# Reshaping an antibody interface with Nse1

The starting design is an antibody Fv against *Schizosaccharomyces pombe* Nse1 (non-structural maintenance of chromosomes element 1).

Target: MEKERQDGLSDKHKFILQYIMCRTAGVDNEQVRELVQEQYGETATVEDVINELNNSLHNFDFKIKRVQDQLDGRLTLHFQNLSGDPVSQMATPYPPVQIELMRKIIEWIMKCDDYQYSLTTLQIQKLSRKEMGLAPSVIESHLHTFERDGWLRQREGIWTFTNHALAELDAYLHNEYESNLYECNACREIVIAGYVCDCGYCLHVYCCKHLAHVNCINCNTPWANATVIGRW

Starting design: VH: QVQLQQSGPRLVRPSQTLSLTCAISGDSVSDDSVAWSWIRQSPSRGLEWLGRTYYRSKWYDDYAVSVKSRITVNPDTSRNQFTLQLNSVTPEDTALYYCARDQGIAAAFLYYFDYWGQGTLVTVSS VL: QSALTQPASVSGSPGQSITISCTGTSSDVGGYNFVSWYQQHPDKAPKVLLYEVSNRPSGVSSRFSGSKSGNTASLTISGLQAEDQADYHCSSYTTSDTYVFGGGTKLTVL

Numbering is sequential along each chain. H: and L: mark heavy and light chain residues, and unprefixed residues are the target's. CDR-H1 sits by N55 and K63, CDR-H2 spans D170 to E189, CDR-H3 reaches Q68 and C207, and CDR-L1 covers L211. All structures and binding changes are computed, not measured.

## Mutant 1

Problem: Is the predicted effect of H:S33D + L:E52K + L:D97S on affinity enhancing, neutral, or detrimental?

Solution: Neutral. H:D33 gains salt bridges with K63 and R66, perhaps offset by H:R56 losing its bridge to E189. Neither new light chain residue makes steady contact. The baseline stays.

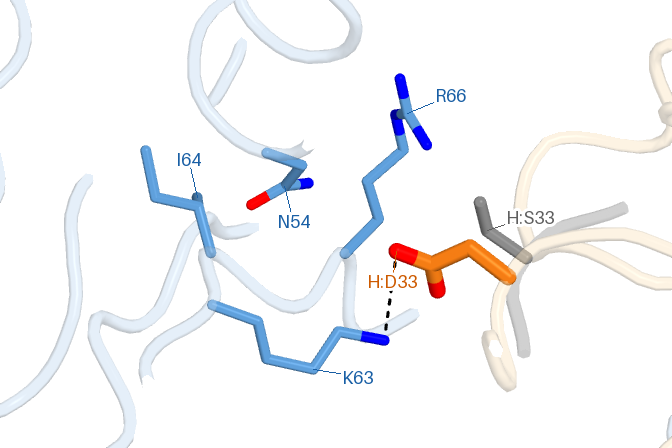
H:S33D near N54, K63, I64 and R66, with the old side chain gray, the new orange and target residues blue. Each close-up shows one of several predicted models, with close polar atoms joined by dashes; the discussion ignores those that don't recur across predictions.

## Mutant 2

Problem: Is H:Y54Q + L:Y32V predicted to hold the target as well as the baseline?

Solution: Yes, about as well. Replacing the rings costs a hydrogen bond and packing at R188 and loosens contact with L211. The pose shifts, possibly compensating: H:D62 pairs with R188 and H:Y111 meets L211. Neither mutation is kept.

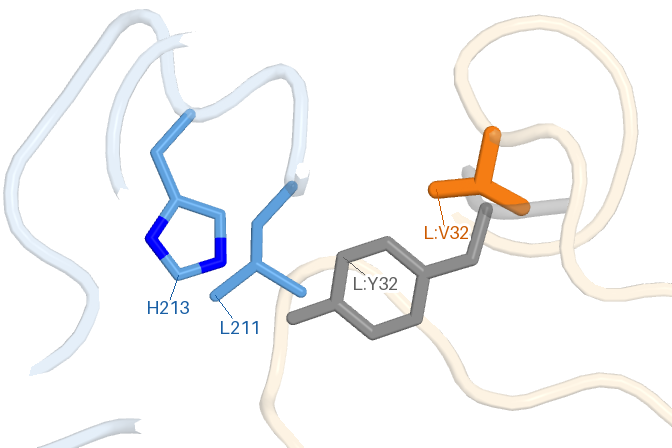
L:Y32V near L211 and H213.

## Mutant 3

Problem: How does H:D27S + H:A108W + L:Y32F change predicted binding?

Solution: It erodes it severely and is discarded. No reliable pose emerges, so contacts cannot explain the loss. H:A108 lies close to R66, Q68 and L75, where tryptophan may be too bulky, but that mutation is not isolated.

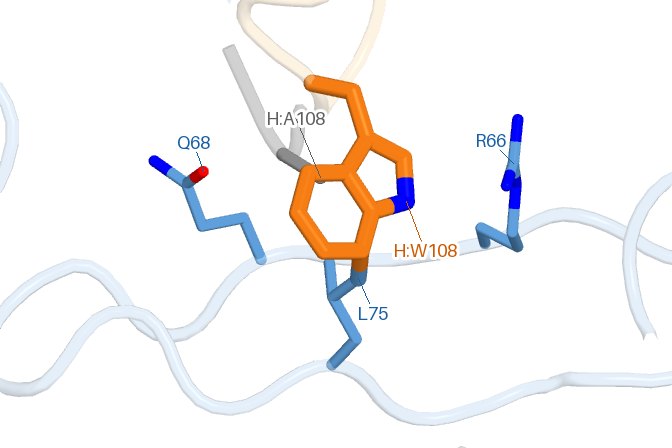
H:A108W near R66, Q68 and L75.

## Mutant 4

Problem: How would you classify the modelled effect of H:D27Y + H:L110E + L:D97S on affinity?

Solution: Neutral. H:Y27 rests against N51, replacing a backbone hydrogen bond to N55. H:E110 brings a negative charge near E47, which may cancel gains elsewhere, such as H:D32 pairing with K65. The baseline stands.

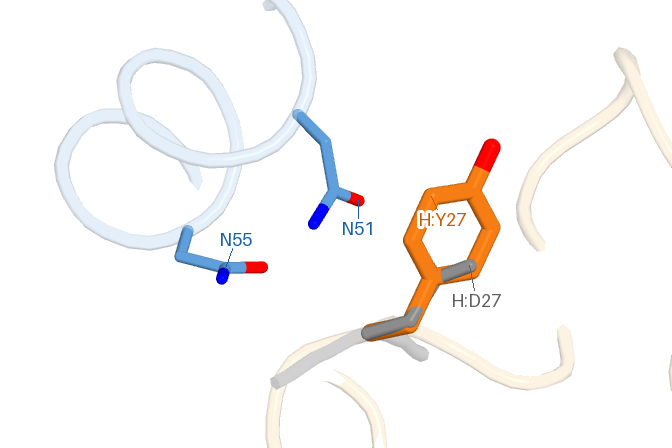
H:D27Y near N51 and N55.

## Mutant 5

Problem: Is H:S28R + H:V34Y + L:D97S expected to hold on as well as before?

Solution: Yes, and even better, making it the baseline. In CDR-H1, the long H:R28 lies against H58, which serine only grazes, and H:Y34 just reaches E47. L:D97S removes faint contacts and also occurs in two neutral mutants, so the heavy chain pair is the likelier cause.

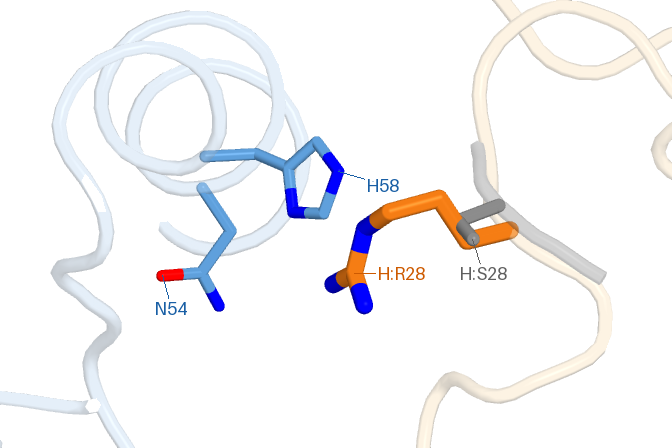
H:S28R near N54 and H58.

## Mutant 6

Problem: What does H:A106T do to predicted binding?

Solution: It leaves it essentially as is. This CDR-H3 alanine only brushes R66, and threonine finds no lasting partner, so little is lost or gained. Alanine stays.

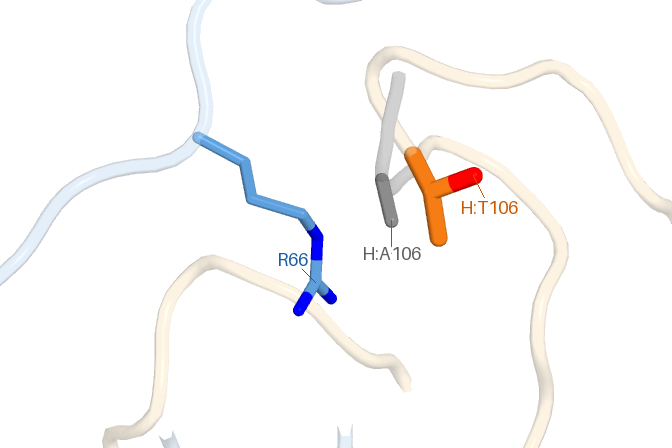
H:A106T near R66.

## Mutant 7

Problem: Is H:G26Q + H:R28Y + H:Y34K + H:S57Y + L:Y32L enhancing, neutral, or detrimental for computed affinity?

Solution: Neutral. H:Y28 covers N55 and H58, H:K34 hydrogen-bonds to N51, and H:Y57 meets A171 and H174. However, the pose shifts, H:Y60 leaves E183 and R188, and L:L32 lacks tyrosine's hydrogen bond to H213. The changes seem to balance, and none is kept.

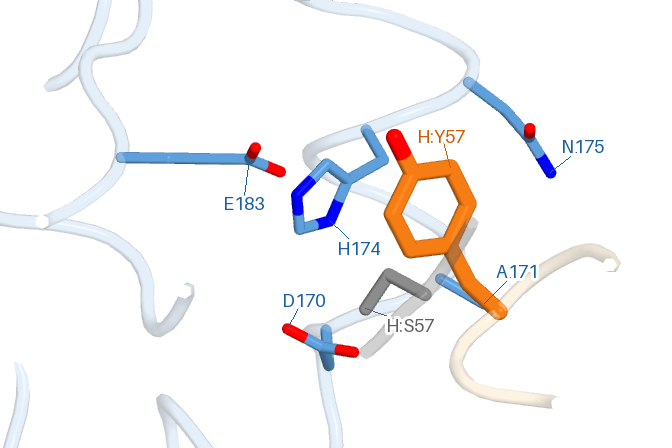
H:S57Y near D170, A171, H174, N175 and E183.

## Mutant 8

Problem: Does H:K58Q + H:Q103N + H:F109L + H:Y112K + L:T95S retain the baseline's predicted hold?

Solution: No, it holds on less well and is dropped. H:F109 nestles against Y206, C207 and L211, whereas leucine moves to R66 and L75. Losing that aromatic contact plausibly outweighs H:N103's new hydrogen bond to E47, though the mutations are not separated. The other three sites make little or no contact.

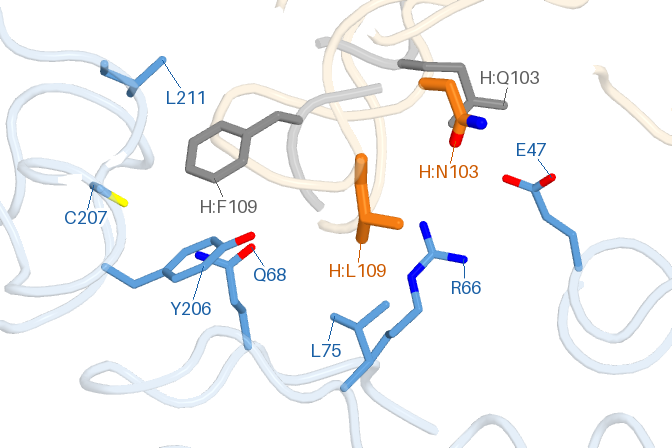
H:F109L + H:Q103N with E47, R66, Q68, L75, Y206, C207 and L211.

## Mutant 9

Problem: How does H:D31S + H:S33E + H:S57R + H:Q103R + L:R56K alter modelled binding?

Solution: It boosts it, and all five enter the baseline. In CDR-H2, H:R57 turns serine's hydrogen bond with D170 into a salt bridge while staying against H174. H:R103 meets E47 and H:E33 approaches R66, so better charge matching may explain the joint gain. Position H:31 still skims N51, and L:K56 has no steady partner.

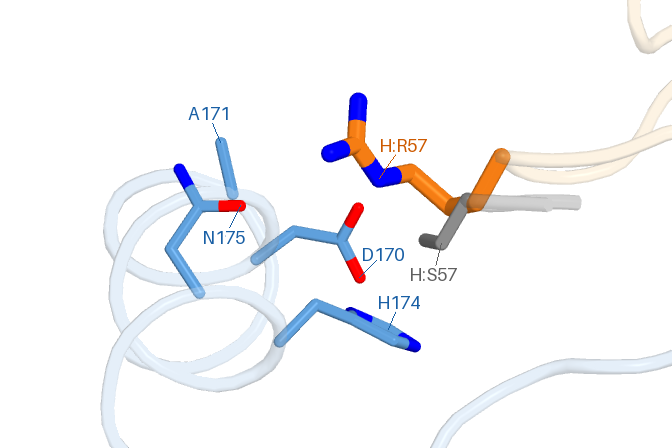
H:S57R near D170, A171, H174 and N175.

## Mutant 10

Problem: Which class fits the predicted affinity effect of H:K58R + H:R103Q + H:A108L?

Solution: Neutral. H:Q103 gives up the E47 contact while the larger H:L108 reaches R66, perhaps an even trade. Neither residue at H:58 engages the target. The baseline is unchanged.

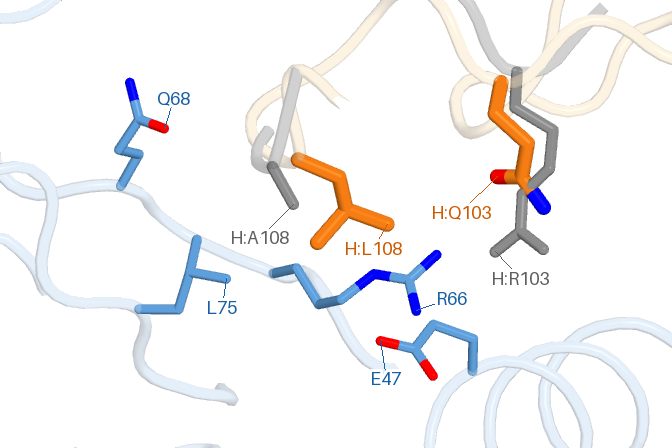
H:A108L + H:R103Q with E47, R66, Q68 and L75.

## Mutant 11

Problem: Is H:A108L + L:Y32N predicted to grip as well as the baseline?

Solution: Yes, about equally. Here H:L108 leans on E47 rather than R66, suggesting that leucine has no fixed niche. That contact may offset L:N32 losing tyrosine's packing with L211 and hydrogen bond to its backbone. Neither mutation carries forward.

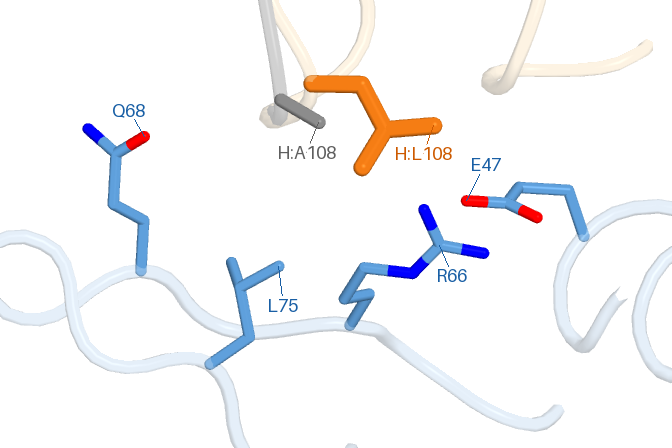
H:A108L near E47, R66, Q68 and L75.

## Mutant 12

Problem: What happens to computed binding with H:R103Q + H:A107P + H:A108S?

Solution: It improves, giving a new baseline. Both alanines only graze Q68 and L75. Now H:P107 fits against R66 and L75, and the H:S108 hydroxyl hydrogen-bonds to R66. Proline may also stiffen CDR-H3. H:R103Q removes the E47 contact, as in neutral mutant 10, so the gain probably comes from the other two.

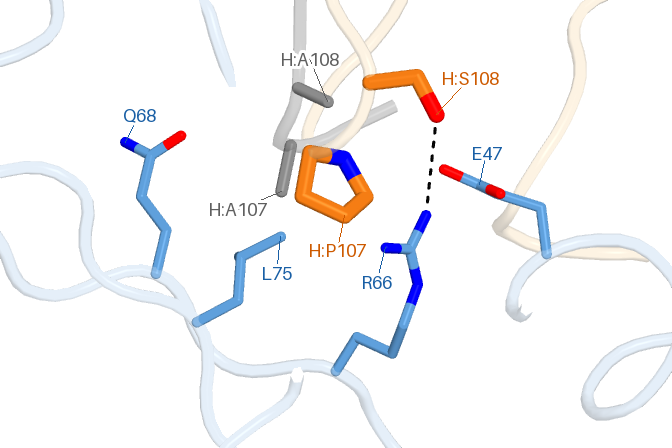
H:A107P + H:A108S with E47, R66, Q68 and L75.

## Mutant 13

Problem: Is H:R56P + L:F34N enhancing, neutral, or detrimental for predicted affinity?

Solution: Strongly detrimental. L:F34 lies against H210 and L211, and the small, polar asparagine loses both. H:P56 keeps contact with R188, but proline may distort CDR-H2, since neighbouring H:R57 loses a hydrogen bond to H174. Either mutation could be responsible, and both are dropped.

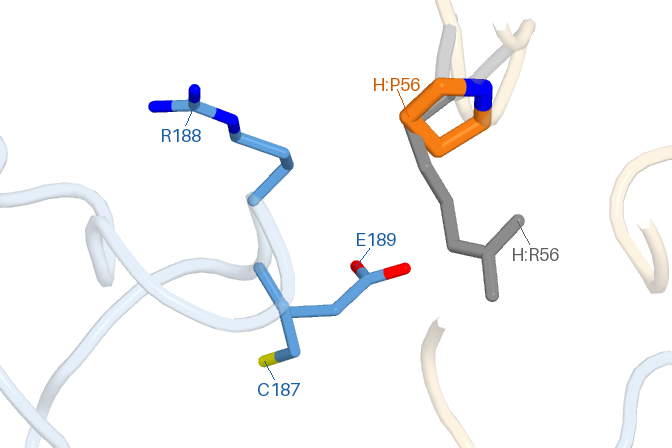
H:R56P near C187, R188 and E189.

## Mutant 14

Problem: Is H:K58R expected to hold the target as well as before?

Solution: Yes, about as well. The swap preserves positive charge, and neither side chain steadily touches Nse1. Lysine stays.

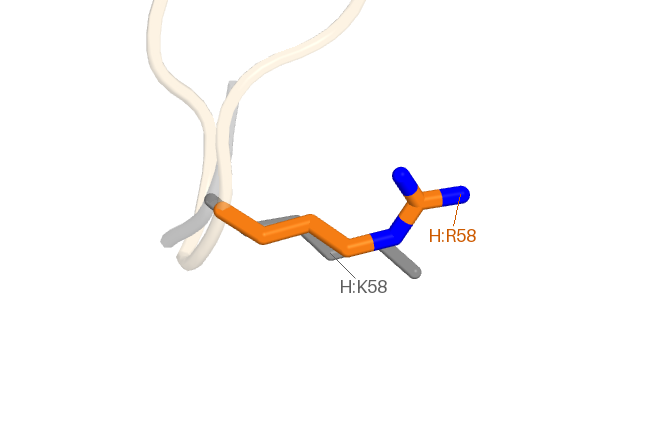
H:K58R, with no target residue close enough to draw.

## What Nse1 wants from a binder

Mutant 12 is the best design, predicted to bind far better than the start, with a confidently modelled interface. It carries H:S28R + H:D31S + H:S33E + H:V34Y + H:S57R + H:A107P + H:A108S + L:R56K + L:D97S.

Final design: VH: QVQLQQSGPRLVRPSQTLSLTCAISGDRVSSDEYAWSWIRQSPSRGLEWLGRTYYRRKWYDDYAVSVKSRITVNPDTSRNQFTLQLNSVTPEDTALYYCARDQGIAPSFLYYFDYWGQGTLVTVSS VL: QSALTQPASVSGSPGQSITISCTGTSSDVGGYNFVSWYQQHPDKAPKVLLYEVSNKPSGVSSRFSGSKSGNTASLTISGLQAEDQADYHCSSYTTSSTYVFGGGTKLTVL

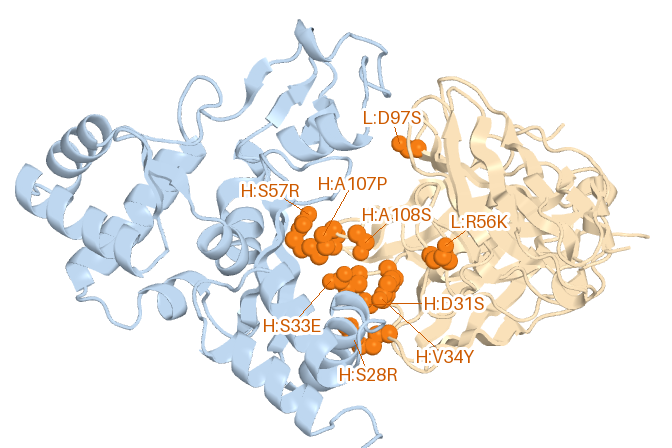
The final complex, with the target pale blue, the binder pale orange and side chains that differ from the start as orange spheres.

The predictions, mostly from combined mutations, favor a CDR-H1 with a long side chain at H:28 against N55 and H58, acids at H:32 and H:33 for K63 and R66, and H:Y34 reaching D48 and N51. In CDR-H2 they favor arginine at H:57, beside H174 and paired with an acid (D170 at first, E183 in the final model). H:Y54, H:R56 and H:Y60 surround R188, although H:Y54 appears replaceable.

In CDR-H3 they favor proline at H:107 against R66 and L75, and a small hydrogen-bonding residue at H:108. Aromatic rings at H:109 and L:34 cover the C207–L211 helix, while L:32 is more tolerant.

They disfavor combinations that remove either of those rings, put tryptophan at H:108, or place proline at H:56.